Designing a minibinder for an archaeal DUF104 protein

The starting design is a minibinder of 94 residues: SNEIRLVLEFDIGPGRRLIIVIIVTDGTPRIILVPEGPPPNDLDYLDGRVVFREIIIVLLRRTDPRAARRLRRVADEFIRENGLRPIRVRLRRR

Its target is a DUF104 domain-containing protein from a Thermoprotei archaeon, or possibly one domain of it: MYKAEDVVRVIAYIPPGHHHTRVLIEFRDGGKIVLQQTVVDGIIRAYANVALHPQRKAVELVMRNLSKREKKEGFSKHQLLETAKSEEDILREVAEIYSE

This is the structural model for those sequences.
């Protein structure tokens, strides 16, 4: 598990032929992740959804197969989508991550 | 399989925090978002293009402060040129 203090390098770039920024994050032990604009957009939508529903305390976003309705509504398989996982299960996983 | 976990804790306003857990398994991201505190009153504060740049600036500040200041200038120009509302994001260290 990494935290912000484990970040040793950040590279921001726009790939040739693309309009949106990608960011590579490198950690002190050589681990790397890449974040895309669509990930941030998904986070913003999820935050808005939780804020509009005060009983919701957590949300999980994944890449998954689109439902028939989602395909009709124009969603892309490259978008992060909410799971059906209960917020209790989500919060339990977060607590486990923090205890590591 | 390879799994990378990054926990980010942001102060996003008075009494408001946002925990984002980014889990990347074999290159595929899964995101957990846990907001704390009262809900936001104005979603315009959360333009994704602004938030994305602010996250990068905050991470760079620790590792390359000169690059962070350069990106701050570019991000401020982007915000101004597009008529967007600025936000400030702070990483919680503990």
């Amino acid at each position: 598990m990494y935290k912000a203090e484990d970040v040793v390098r950040v590279i921001a770039y726009i790939p040739p032929g693309h309009h949106h920024t990608r960011v590579l994050i490198e950690f002190r032990d050589g681990g790397k992740i890449v974040l895309q604009q669509t990930v941030v957009d998904g986070i913003i939508r999820a935050y808005a959804n939780v804020a509009l529903h005060p009983q919701r305390k957590a949300v999980e976003l994944v890449m998954r197969n689109l439902s028939k309705r989602e395909k009709k509504e124009g969603f892309s398989k490259h978008q992060l989508l909410e799971t059906a996982k209960s917020e209790e299960d989500i919060l339990r996983e977060v607590a486990e991550i923090y205890s590591e | 399989s390879n799994e990378i976990r990054l926990v980010l804790e942001f102060d996003i306003g008075p009494g408001r925090r946002l925990i984002i857990v980014i889990i990347v398994t074999d290159g595929t991201p899964r995101i957990i978002l846990v907001p704390e505190g009262p809900p936001p009153n104005d979603l315009d504060y959360l333009d994704g293009r602004v938030v994305f740049r602010e996250i990068i600036i905050v991470l760079l500040r620790r590792t390359d402060p000169r690059a962070a200041r350069r990106l701050r200038r570019v991000a401020d120009e982007f915000i101004r040129e597009n008529g967007l509302r600025p936000i400030r994001v702070r990483l919680r260290r503990r």

The binder's first strand makes a backbone hydrogen bond with target Tyr2, and its third strand pairs with target Val59 and Leu61. Its second strand touches target Leu35 and Tyr47, while its first helix covers target Val10, Val23 and Ile44.

All structures and binding effects here come from computer prediction, not laboratory tests. Each variant makes replacements in the baseline, the best binder so far.

Does the variant with Ile19 to Leu, Arg53 to Glu and Leu59 to Met gain or lose affinity? Neither, by prediction, so the baseline stays. Leu19 in the second strand meets target Tyr98 more fully, as Met59 in the first helix does target Val7, Val10 and Ile25, without evident benefit. Position 53 still has no steady partner.

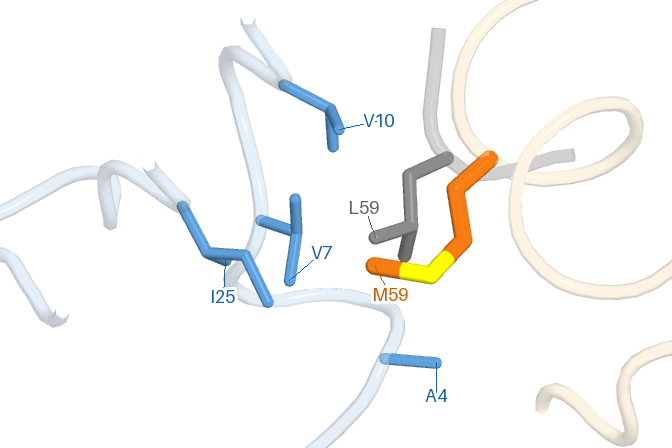
Leu59 to Met, old side chain gray and new orange, with target Ala4, Val7, Val10 and Ile25 in blue. These views use one predicted model apiece and draw its polar contacts as dashes; the text counts only contacts that most of the models share.

Which binds more tightly, the baseline or the variant with Pro29 to Gly, Val34 to Ala and Leu43 to Tyr? The baseline is predicted to. The variant cannot be placed reliably, but trimming the third strand may cost the contacts of Pro29 with target Met63 and Val34 with target Leu91.

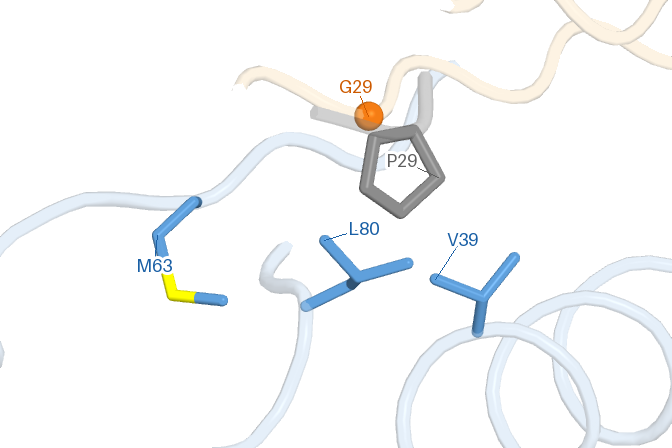
Pro29 to Gly, with target Val39, Met63 and Leu80.

Are Leu6 to Phe, Leu33 to Lys and Val34 to Met bad news for binding? Yes, predicted binding suffers greatly, and the complex becomes uncertain. Leu33 lies among target Ile43, Ala46, Tyr47 and Val59, where burying a charge is probably costly, though the other replacements may contribute.

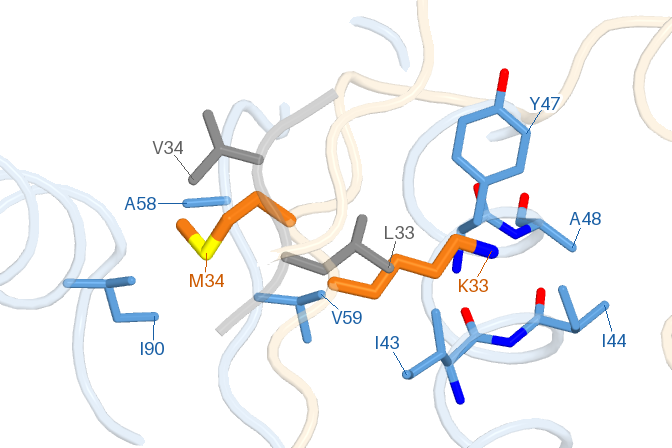
Leu33 to Lys and Val34 to Met, overlaid on the earlier pose, with target Ile43, Tyr47, Val59 and Ile90.

Is affinity gained or lost with Arg30 to Leu, Ile32 to His and Phe52 to His? Predicted affinity falls sharply, with no dependable placement. Leucine cannot keep Arg30's salt bridges to target Glu60 and Glu93. The polar histidines may also suit their surroundings poorly, since Ile32 rests on target Ile90 and Val94, and Phe52 on target Val23 and Val40.

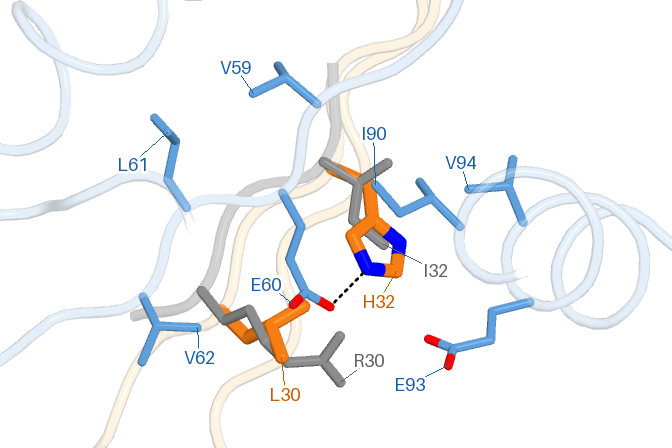
Ile32 to His and Arg30 to Leu, with target Glu60, Ile90, Glu93 and Val94.

Which holds tighter, the baseline or the variant with Ile32 to Val, Leu33 to Val and Phe52 to Leu? The prediction favors the baseline. The new contacts are uncertain, but all three side chains shrink while staying nonpolar, suggesting that size matters somewhere among them.

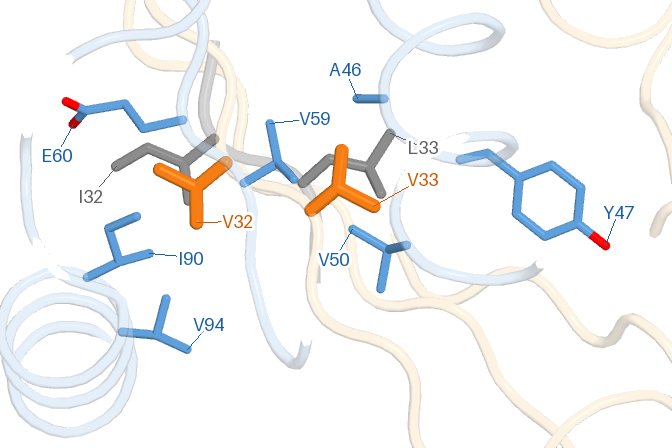
Leu33 to Val and Ile32 to Val, with target Ala46, Tyr47, Ile90 and Val94.

Do Leu43 to Phe, Arg53 to Tyr and Arg66 to Glu hurt binding? No, predicted binding rises greatly, and this becomes the baseline. None of the old side chains touches the target steadily. Now Phe43, in a loop, lies against target Tyr47, Ala48 and Ala51, and Tyr53 reaches target Ile14, while Glu66 in the second helix remains without a steady contact. The rings probably help by covering nonpolar surface, although no replacement is tested alone.

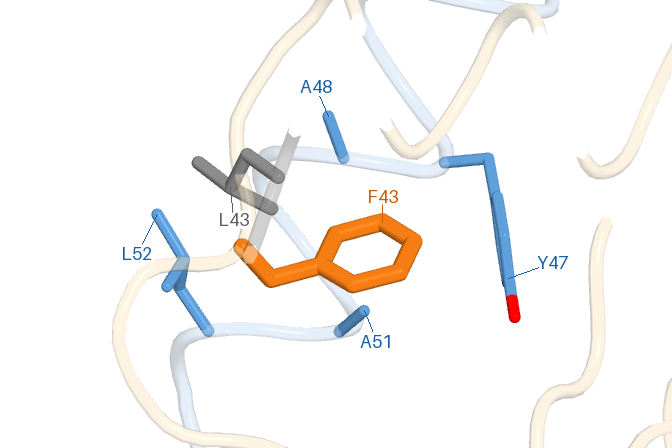
Leu43 to Phe, with target Tyr47, Ala48, Ala51 and Leu52.

Does Arg5 to Phe gain or lose affinity? It is predicted to lose a great deal. The ring finds target Ile97, but gives up a contact with target Met1, a salt bridge to target Glu100 and the backbone bond to target Tyr2. Arginine seems to help anchor the first strand.

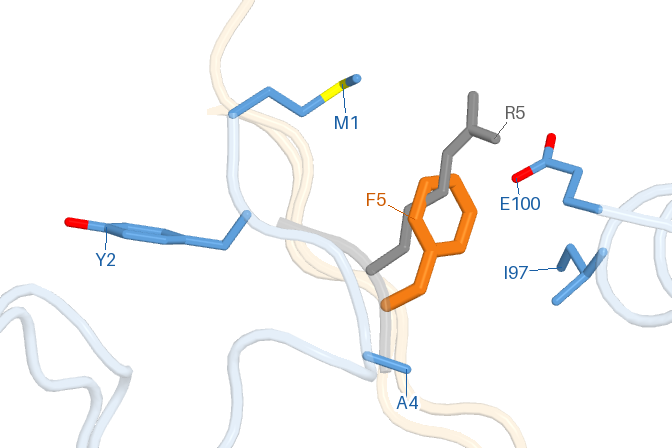
Arg5 to Phe, with target Met1, Tyr2, Ile97 and Glu100.

Between the baseline and the variant with Ile32 to Val, Leu33 to Arg and Tyr53 to Phe, which binds better? The baseline, by a wide predicted margin. No trustworthy complex emerges. A charge at Leu33's nonpolar site is again a plausible cause, though not an isolated one.

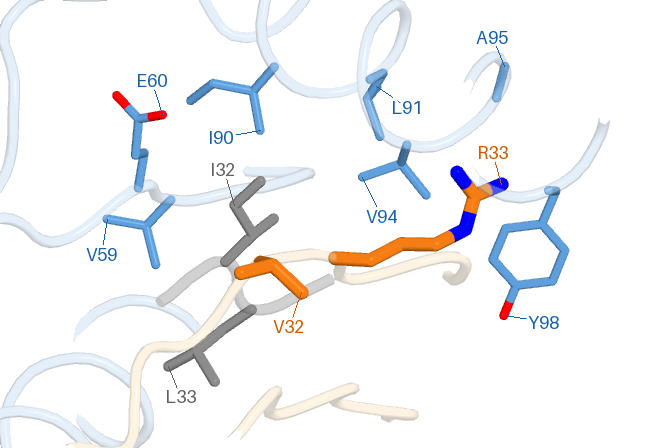
Leu33 to Arg and Ile32 to Val, overlaid on the earlier pose, with target Val59, Glu60, Ile90 and Val94.

Are Arg30 to Lys, Ile32 to Ala and Leu91 to Ile bad for binding? Yes, modelled binding suffers badly. Lys30 keeps the charge but neither salt bridge, and Ala32 hardly reaches target Ile90 and Val94, so either loss could be responsible. In its loop, Ile91 retains the contact with target Ala4.

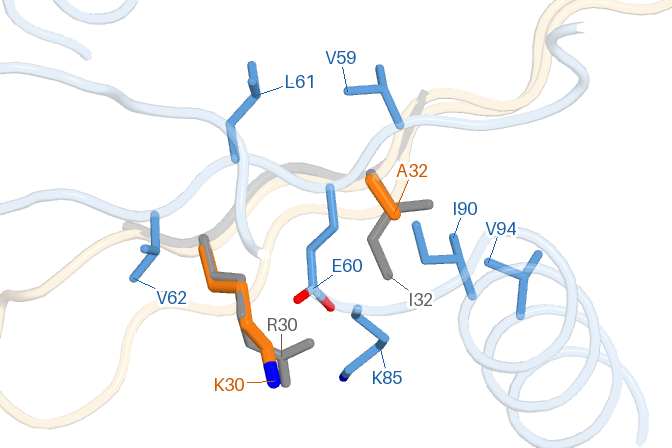
Arg30 to Lys and Ile32 to Ala, with target Glu60, Lys85, Ile90 and Val94.

Does affinity rise or fall with Leu18 to Lys? Computed affinity falls steeply. Leucine in the second strand rests against target Tyr47, which lysine only grazes. That ring apparently prefers a nonpolar neighbor here.

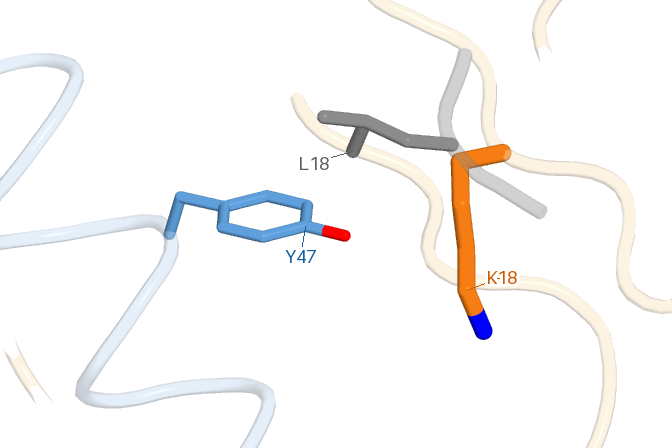
Leu18 to Lys, with target Tyr47.

Which binds more tightly, the baseline or the variant with Leu33 to Val, Ile56 to Leu and Leu91 to Ile? The baseline is expected to. Val33 keeps its backbone bond but no longer reaches target Ile43, which may explain the drop. Leu56 also slips off target Val23, while Ile91 still touches target Ala4.

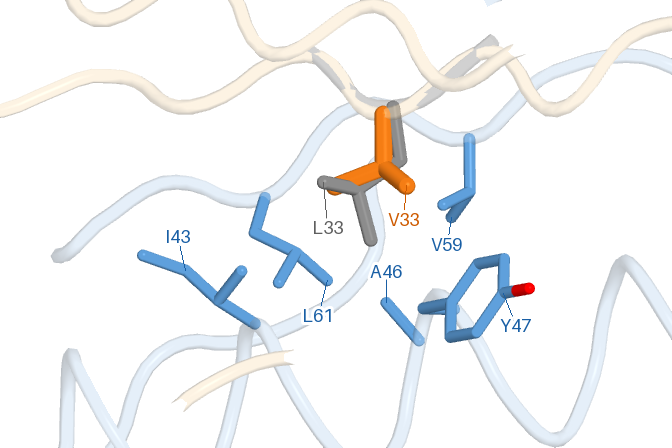
Leu33 to Val, with target Ile43, Ala46, Tyr47 and Val59.

Do Arg16 to Tyr, Arg30 to Asn and Phe52 to Leu harm binding? Yes, predicted binding weakens. Tyr16 in the second strand settles against target Tyr47, but Asn30 trades the salt bridges for a hydrogen bond to target Glu60, and Leu52 loses target Val23 and Val40. Those losses appear to outweigh the gain.

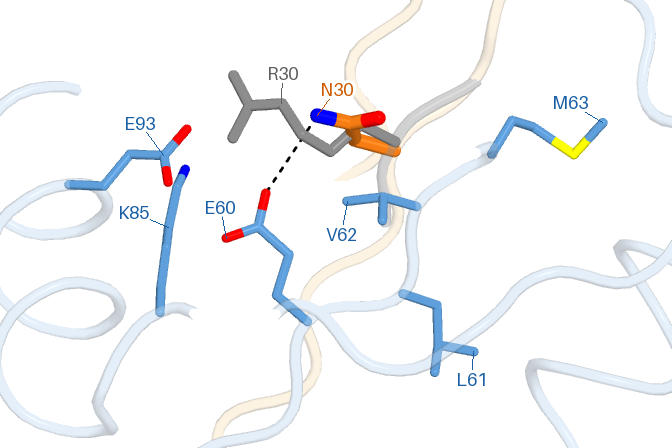
Arg30 to Asn, with target Glu60, Val62 and Glu93.

Is affinity gained or lost with Glu9 to Asp, Ile32 to Val and Gly48 to Ile? Much is lost in the prediction, and the binder's placement is unclear. Shortening Glu9 could break its hydrogen bond to target Tyr98, Val32 offers less bulk, and Ile48 might crowd the first helix against target Ile44 and Tyr47.

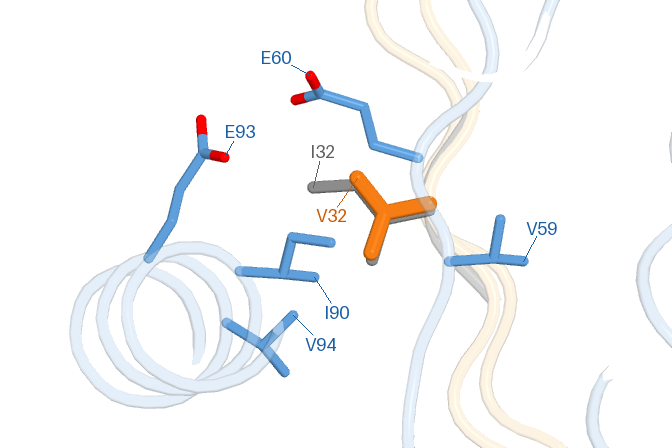
Ile32 to Val, with target Glu60, Ile90 and Val94.

Which holds tighter, the baseline or the Pro40 to Glu variant? The baseline, as modelled. Both loop residues merely brush target Ala51, so direct contacts explain little. Proline's rigidity may steady the loop that carries Phe43.

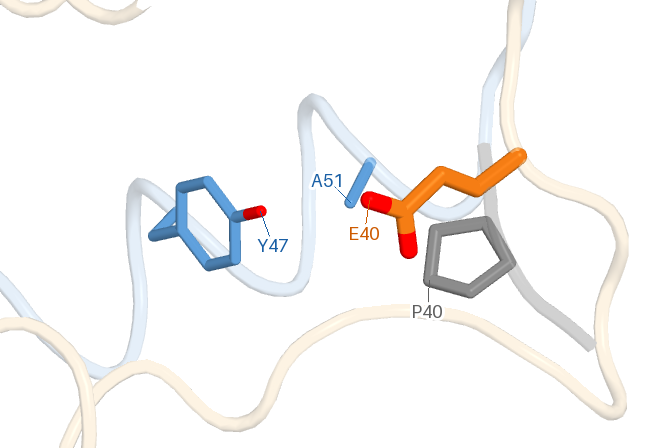
Pro40 to Glu, with target Tyr47 and Ala51.

Is Pro35 to His bad news for binding? No, predicted binding improves, and the variant becomes the baseline. This third-strand position keeps target Val50, adds target Ala51 and forms a backbone hydrogen bond with target Lys57, perhaps using the amide hydrogen that proline lacks.

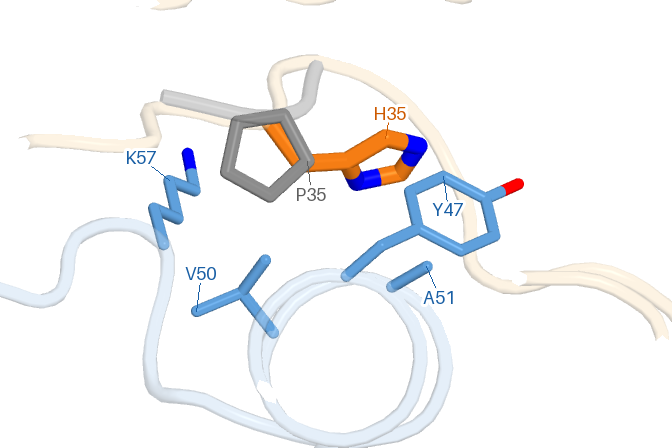
Pro35 to His, with target Val50, Ala51 and Lys57.

Does the variant with Ile12 to Val, His35 to Pro and Ile56 to Leu gain or lose affinity? It is predicted to gain, and is carried forward. Val12 in the first strand draws back from target Tyr47, Pro35 gives up histidine's added contacts, and Leu56 keeps target Val23. These changes do not explain the gain, though the third strand may sit better, as Ile32 regains target Ile90 and Val94.

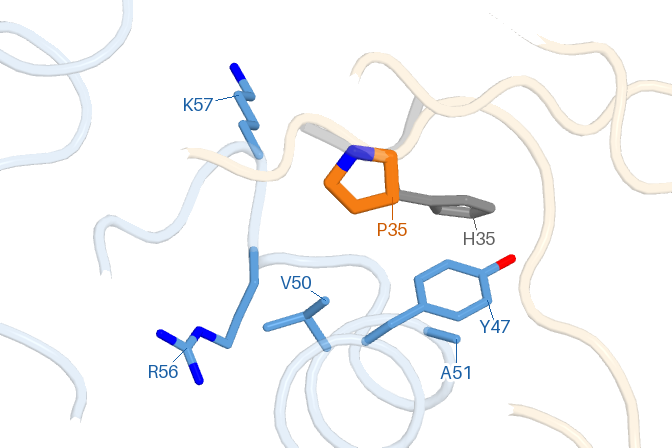
His35 to Pro, with target Val50, Ala51 and Lys57.

Which binds better, the baseline or the variant with Arg5 to Ala, Arg30 to Thr and Arg49 to Lys? The prediction favors the baseline. Each replacement removes charge pairing, a likely cause: position 5 with target Glu100, position 30 with target Glu60 and Glu93, and position 49, in the first helix, with target Asp41.

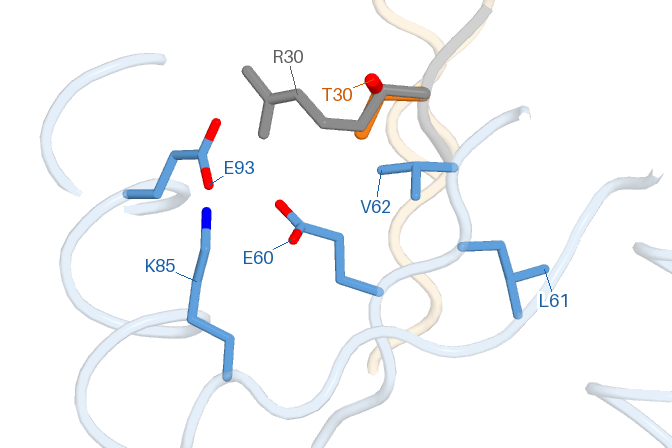
Arg30 to Thr, with target Glu60, Val62 and Glu93.

Do Val12 to Leu, Gly48 to Asp and Arg62 to Gln hurt binding? Yes, computed binding suffers severely. Asp48 sits near target Asp41, suggesting repulsion. Gln62 also loses arginine's hydrogen bond to the backbone of target Ala4, and Leu12's fuller contact with target Tyr47 does not rescue the variant.

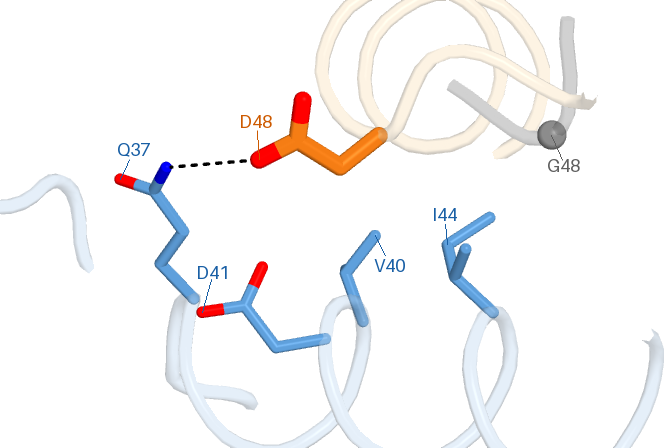
Gly48 to Asp, with the old binder overlaid on the new pose, near target Val40, Asp41 and Ile44.

The best design overall carries Ile12 to Val, Leu43 to Phe, Arg53 to Tyr, Ile56 to Leu and Arg66 to Glu, with proline restored at position 35. It is predicted to bind far better than the start, through a confidently modelled interface.

Its sequence is: SNEIRLVLEFDVGPGRRLIIVIIVTDGTPRIILVPEGPPPNDFDYLDGRVVFYEILIVLLRRTDPEAARRLRRVADEFIRENGLRPIRVRLRRR

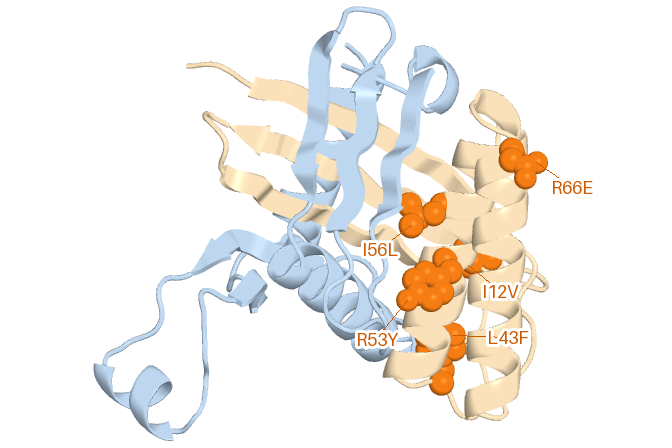
The final complex, target pale blue and binder pale orange, with side chains that differ from the start as orange spheres.

What does this target want from a binder? The predictions favor paired strands backed by full-sized nonpolar side chains: Leu18 on target Tyr47, Ile32 on target Ile90 and Val94, and Leu33 on target Ala46, Tyr47 and Val59. They favor Phe52 over target Val23 and Val40, and the aromatic Phe43 and Tyr53, whose benefit is seen only together and alongside Glu66. Arginines at binder positions 5, 30 and 49 suit the target's acidic residues, and proline suits position 40.

The predictions argue against phenylalanine at binder position 5, lysine at 18 and glutamate at 40. Less certainly, because the replacements come in groups, they discourage a positive charge at 33, an acid at 48, smaller side chains at 32, 33 or 52, and treating lysine as a stand-in for arginine.